# A helical minibinder against a bacterial NIPSNAP protein

The starting design is a 63-residue minibinder with two main helices and a proline-rich tail. It has no well-defined seat on its target, a bacterial NIPSNAP family protein.

Target: MVRCRAAQHAARQRESPPGGEHTMIYELRIYDAEPGKLSGLNRRFNDHTMNLFARYGIKVVGFWENVDSEDGQLIYICEFADQDAMDVAWDAFRADPDWQAAKAASERDGELVANITSIVMTTTPYAPDQ

Starting binder: QLSPGEQRRARLRRAHKRLVRELRESGQYETAEHLRRPGAIALEQAEERAREQGDPDPPPLDP

Here is the predicted structure of the unmutated complex.
Amino acid sequence: MVRCRAAQHAARQRESPPGGEHTMIYELRIYDAEPGKLSGLNRRFNDHTMNLFARYGIKVVGFWENVDSEDGQLIYICEFADQDAMDVAWDAFRADPDWQAAKAASERDGELVANITSIVMTTTPYAPDQ
Amino acid sequence: QLSPGEQRRARLRRAHKRLVRELRESGQYETAEHLRRPGAIALEQAEERAREQGDPDPPPLDP
């Protein structure tokens, strides 16, 4: 008989598909800037996008730039509880009129972003921070 | 039976309601309130597009 108290109920291990329960998901986003537009893209993130991330509880792990890209790439990773949380958060962000105004204003003289890559990820078993 | 687009919208409606509740329960009241209305607007817009065009093109990736 499994000892349920001291073993932290270890016998209550996951029984059906382990999936992503207890595991956050991460989204890698890679923005290819239009030629000459990386500084404007960074400015929009600094002045508008980060505030909207906070508004919707979108946690960002970090922001980086690719040192070798020709026109610049802004790279960041978001953390979400699960796929549903991710989809809901982005839908709300996209519907926000402050966002829509900021995007329109920042792109009056042309789009800032040529392409966006999105890769949804989970942690590997050898990651030091789970 | 529901189409794939209808299944997605139903799933998101349930998830939206759940997430607002969970944020309130964890004390994140401002985030919950900010999520409540724009999330509902996004769902309404997706339903309107589906009524007009079936399962229309997804919105572009933003921000």

All structures and binding changes here are computed predictions, not observations. Each round makes substitutions in the template, meaning the best design so far, and is judged against it.

## The second helix and the tail

Round 1 changes threonine 31 to isoleucine, which in this model leaves binding about where it was. The binder now takes a definite position, with Ile31 of its second helix against target Tyr56 and Gly57, but that brings no clear advantage and threonine stays.

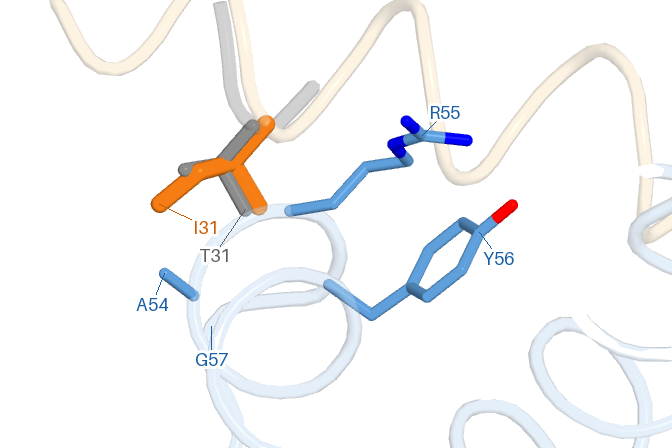
Threonine 31 (gray) to isoleucine (orange), with target Ala54, Arg55, Tyr56 and Gly57 in blue. Each close-up shows one of several predicted models, with close polar atoms joined by dashes; the text follows the consensus of the predictions, so the two can differ.

The round 2 variant, proline 63 to glutamine, is predicted to engage the target about as strongly as the template. Neither design docks convincingly, so this terminal residue has no contacts to interpret.

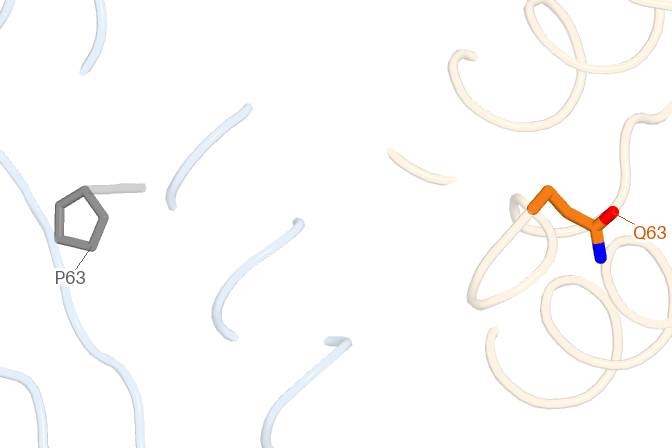
Proline 63 to glutamine, with the old binder laid onto the new pose and no target residue close enough to draw.

Round 3 takes proline 60 to glutamine, and affinity in silico is on par with the template. Replacing this tail proline also leaves the placement unresolved.

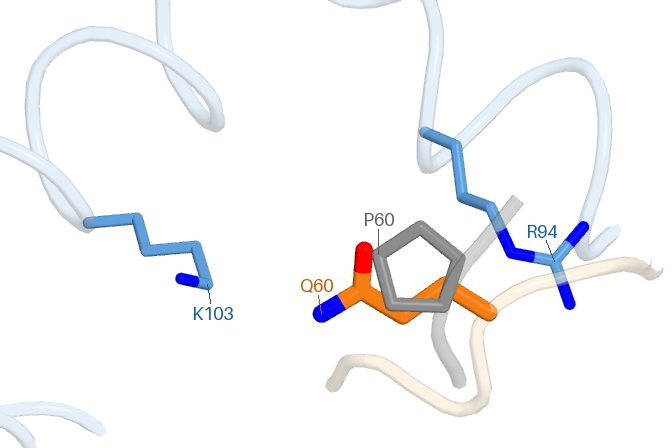
Proline 60 to glutamine, near target Arg94 and Lys103.

Changing leucine 35 to isoleucine, as in round 4, would be expected to compromise binding. There are no trustworthy contacts to explain it, though isoleucine branches close to the backbone and generally suits helices less well. The starting design remains the template.

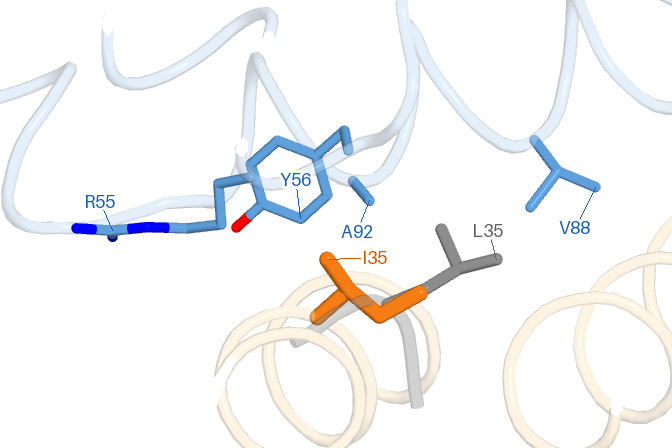
Leucine 35 to isoleucine, with target Arg55, Tyr56, Val88 and Ala92.

Round 5 combines glutamine 28 to glutamate, proline 38 to arginine and leucine 61 to proline, and frankly the prediction looks like a large improvement. The binder settles into place, with Arg38 on its second helix lying against target Tyr56, Ala92, Ala95, Asp96 and Pro97. Glu28, between the binder's helices, makes no lasting contact, and Pro61 only grazes target Arg29, Arg94, Ile116 and Ser118.

Trading a proline in a helix for a long side chain plausibly helps both fold and packing, but no substitution is tested alone. All three enter the new template.

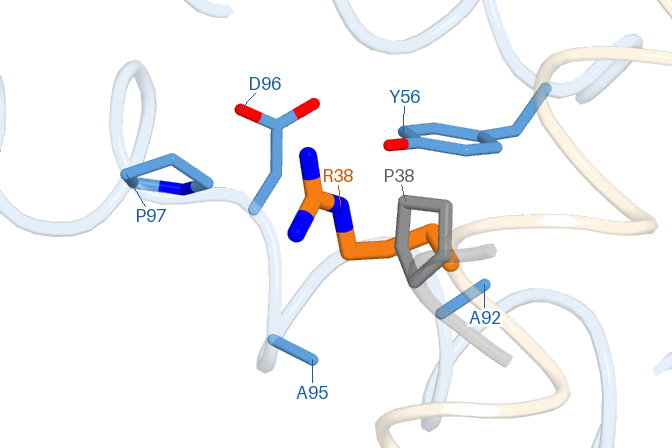
Proline 38 to arginine, with target Tyr56, Ala92, Ala95, Asp96 and Pro97.

## The helical face and the tail's contacts

As for round 6, leucine 35 to tryptophan, the modelled binding is far looser. Leu35 rests on target Val88, whereas the tryptophan variant has no reliable placement. The indole is probably too bulky, and given the isoleucine result, this position seems particular about shape.

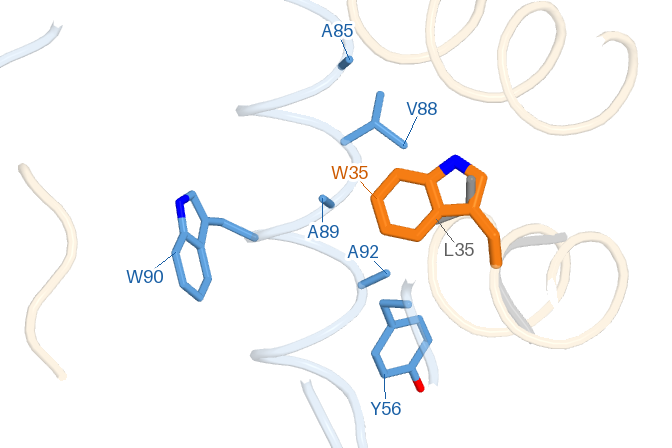
Leucine 35 to tryptophan, laid onto the earlier pose, with target Tyr56, Ala85, Val88 and Ala92.

Round 7 changes leucine 19 to tyrosine, proline 60 to glutamine and proline 61 to glutamate, which in this model leaves the binder far worse at binding. On the first helix, Leu19 covers target Ala85 and Val88, while tyrosine keeps only Ala85. The tail largely releases target Arg94: the backbone hydrogen bond from position 60 and the packing of Pro59 disappear, and Glu61 only brushes it. A new salt bridge from binder Arg18 to target Asp84 evidently does not compensate.

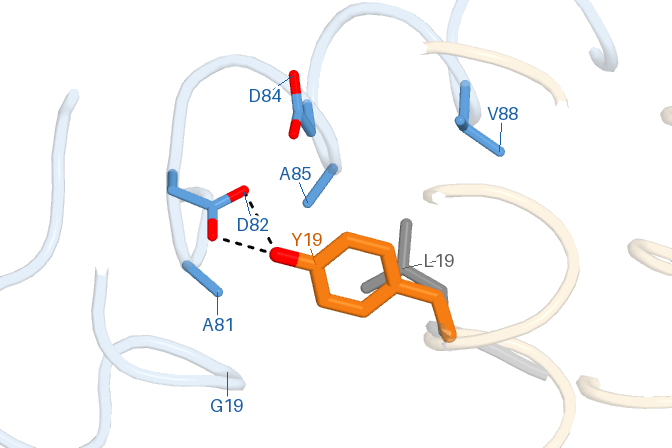
Leucine 19 to tyrosine, with target Asp82, Asp84, Ala85 and Val88.

The round 8 variant, with arginine 38 to methionine, glycine 39 to methionine and aspartate 62 to glutamate, is predicted to engage far less strongly than the template. Met38 keeps arginine's neighbors, and Met39 loses glycine's faint contact with target Ala92. Asp62 makes a backbone hydrogen bond to target Arg29 and leans on Arg94 and Trp99, whereas Glu62 merely skims the surface. Binder Ile41 gains target Ala95, but Pro59 again leaves Arg94. A loosened tail may be responsible, though the lost charge at 38 could also matter.

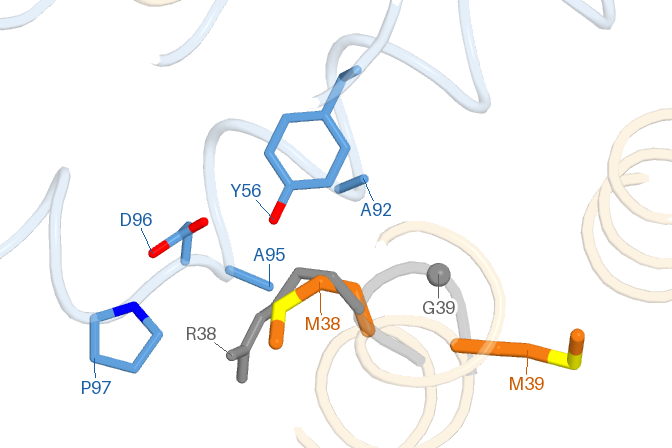
Arginine 38 and glycine 39 to methionine, with target Tyr56, Ala92, Ala95, Asp96 and Pro97.

Round 9 takes threonine 31 to arginine, arginine 38 to glycine and proline 63 to aspartate, and affinity in silico declines. The second helix gives up most of its hold on target Tyr56: position 31 shifts to target Gly57, binder His34 loses contact, and Gly38 hardly reaches, although Ile41 picks up target Ala95.

Asp63 keeps proline's target partners, Tyr31, Phe45 and Trp99, and adds a salt bridge to Arg44 and hydrogen bonds to Tyr31, Thr49 and Tyr76. The helix's losses seem to outweigh the tail's gains.

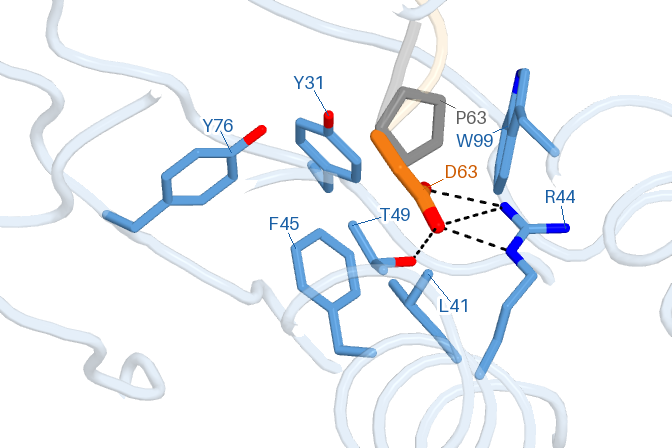
Proline 63 to aspartate, with target Tyr31, Arg44, Phe45, Thr49, Tyr76 and Trp99.

Making round 10's substitutions, leucine 12 to phenylalanine, leucine 35 to tyrosine and proline 63 to isoleucine, would be expected to compromise binding severely. The template sets Leu12 on target Asp87, Leu35 on Val88 and Pro63 among the target's aromatic rings, but the variant cannot be placed with confidence. A ring at 35 is suspect after round 6, though the other changes may contribute.

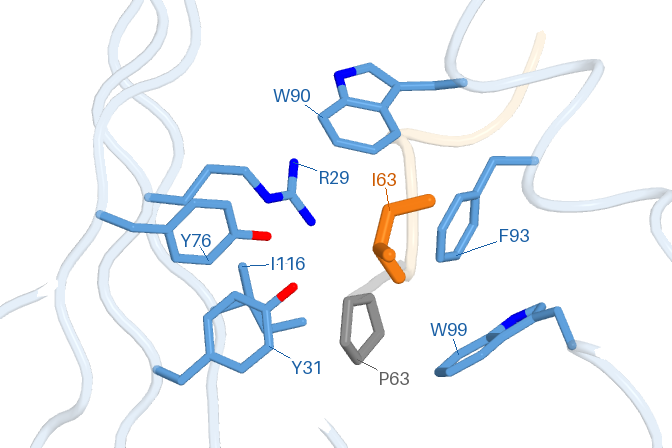
Proline 63 to isoleucine, with target Tyr31, Tyr76, Trp90, Phe93 and Trp99.

Round 11 brings alanine 15 to phenylalanine, alanine 42 to histidine and aspartate 62 to serine, and honestly the prediction looks like a long step backward. The two alanines sit against target Asp84 and Asp91 respectively, while Asp62 helps hold the tail. The variant loses any definite pose, perhaps because rings cannot fit where methyl groups did.

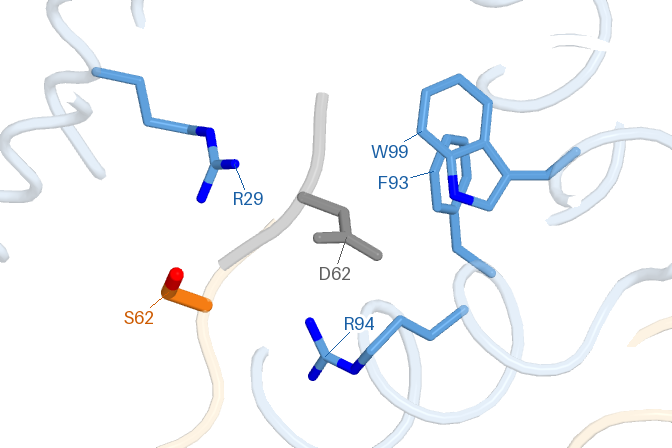
Aspartate 62 to serine, laid onto the earlier pose, with target Arg29, Phe93, Arg94 and Trp99.

As for round 12, with arginine 38 to glycine, proline 61 to leucine and proline 63 to aspartate, modelled binding is much like the template's. Gly38 again gives up close packing, and Asp63 retains only target Trp99, but Leu61 settles onto target Ile116 and Ser118, which proline only grazes. That packing, or keeping Thr31, may explain why this fares better than round 9. The template is unchanged.

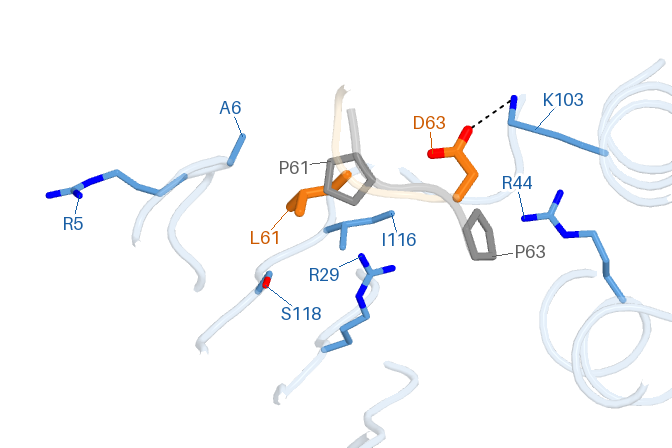
Proline 63 to aspartate and proline 61 to leucine, with target Arg29, Arg44, Lys103, Ile116 and Ser118.

Round 13 changes arginine 38 to alanine, proline 61 to glutamate and proline 63 to aspartate, which in this model appears to weaken binding. Ala38 reaches only target Tyr56 and Ala92, while binder Ile41 gains Ala95. Glu61 meets target Arg29 and Trp90 and forms a salt bridge with Arg94, which loses binder Pro59. Asp63 repeats its round 9 network. Again, extra polar contacts bring no net gain alongside a shortened residue 38, possibly because charged groups are costly to strip of water.

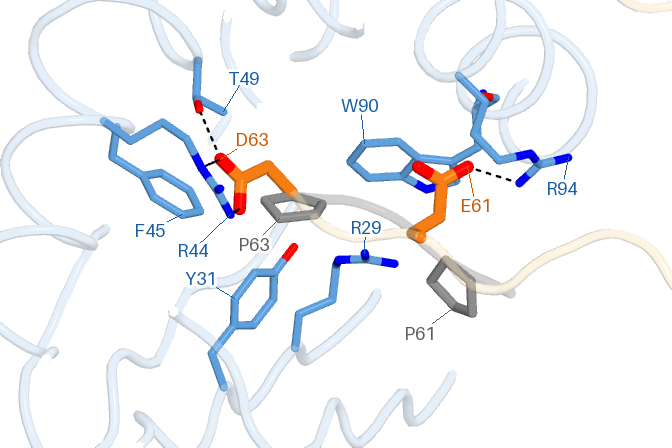
Proline 63 to aspartate and proline 61 to glutamate, with target Arg29, Tyr31, Arg44, Thr49, Trp90 and Arg94.

## Around target Val88 and Asp91

The round 14 variant, histidine 16 to leucine, is predicted to engage the target more strongly than the template. Both side chains reach from the first helix to target Val88, but leucine is presumably the better match for that nonpolar surface. Binder Leu12, a turn away, also gains target Asp84 and Val88. Leu16 joins the template.

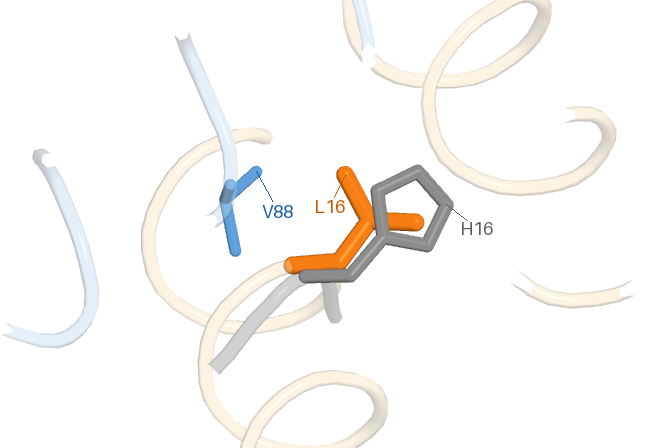
Histidine 16 to leucine, beside target Val88.

Round 15 takes leucine 12 to tyrosine, and affinity in silico falls sharply. Leucine spans target Asp84, Asp87 and Val88. Tyrosine instead meets Val88 and Asp91, and binder Arg8 loses its salt bridge to Asp91, suggesting that the ring intrudes on that pair.

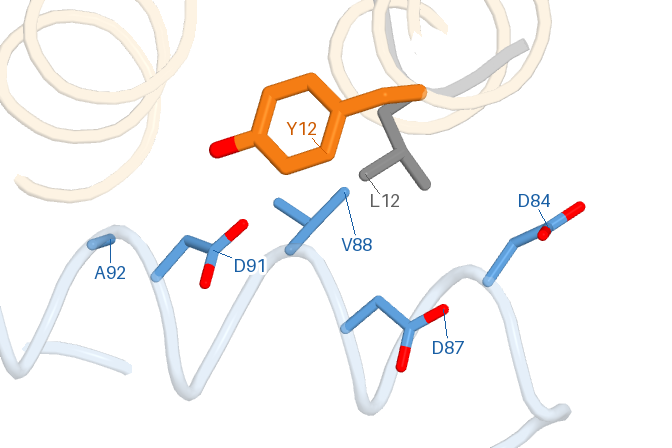
Leucine 12 to tyrosine, with target Asp84, Asp87, Val88 and Asp91.

Changing leucine 16 to valine, as in round 16, would be expected to weaken binding. Valine still touches target Val88, but binder Leu12 slips off target Asp84. Being nonpolar is apparently not enough, and leucine's reach or its preference for helices may count too.

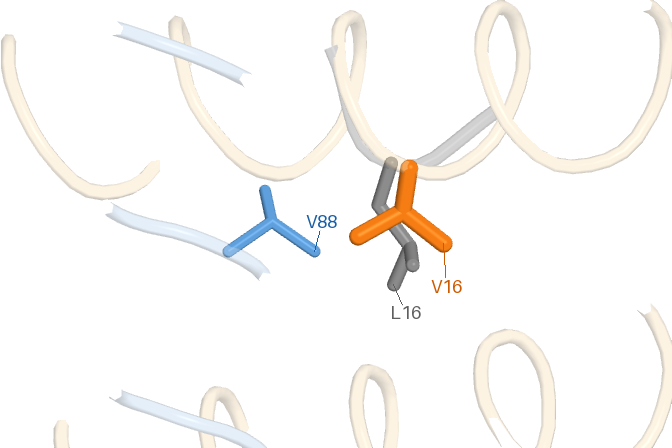
Leucine 16 to valine, beside target Val88.

Round 17 changes alanine 42 to leucine, and frankly the prediction looks like a major setback. Either residue touches target Asp91, and binder Arg38 even gains a hydrogen bond to target Tyr56, but Arg11 and Leu12 on the first helix lose their packing against target Asp84. Extra bulk on one helix may lever the other away.

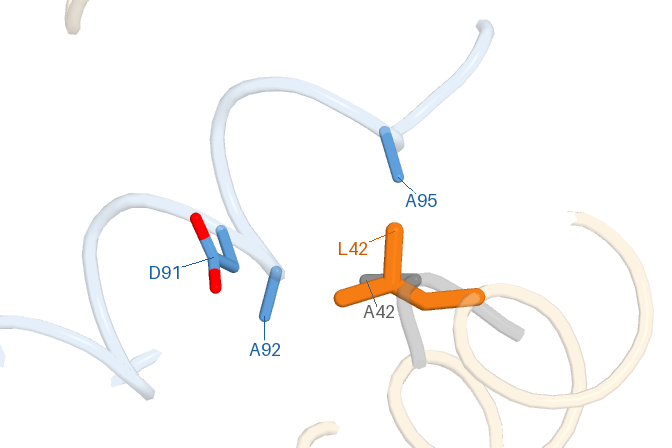
Alanine 42 to leucine, with target Asp91, Ala92 and Ala95.

## The whole interface

The best design is the round 14 template, carrying Leu16, Glu28, Arg38 and Pro61. It has a confidently modelled interface and is predicted to bind far better than the start.

Final binder: QLSPGEQRRARLRRALKRLVRELRESGEYETAEHLRRRGAIALEQAEERAREQGDPDPPPPDP

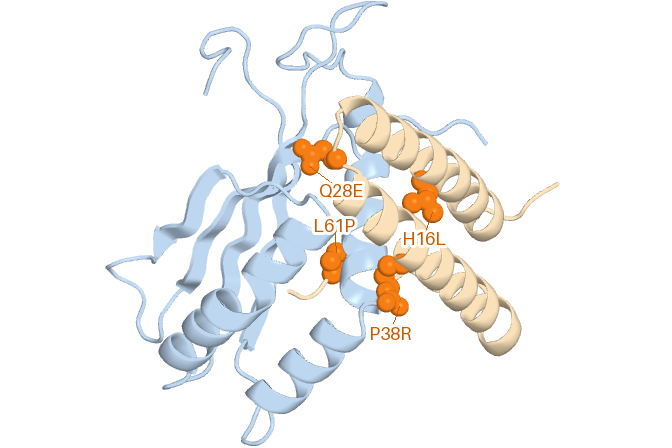
The final complex, with the target pale blue, the binder pale orange and side chains that differ from the start as orange spheres.

The predictions favor a binder that surrounds target Val88 with leucines at 12, 16, 19 and 35. Along that patch's edge, binder Arg8, Arg11 and Arg18 pair with target Asp91, Asp84 and Asp82 respectively. Binder Thr31 and His34 cover target Tyr56, and a long side chain at 38, here arginine, extends that packing to target Ala92 through Pro97. In the tail, Pro59 rests on target Arg94, the Pro61 backbone bonds to target Arg29, and Pro63 meets target Phe93, although preferences here are less certain because most tail substitutions come in combinations.

The predictions also favor keeping position 42 small, and probably 15 too. They argue against aromatic rings at 12 and 35, against isoleucine at 35 or valine at 16, and against counting on extra salt bridges in the tail to replace close packing along the helices.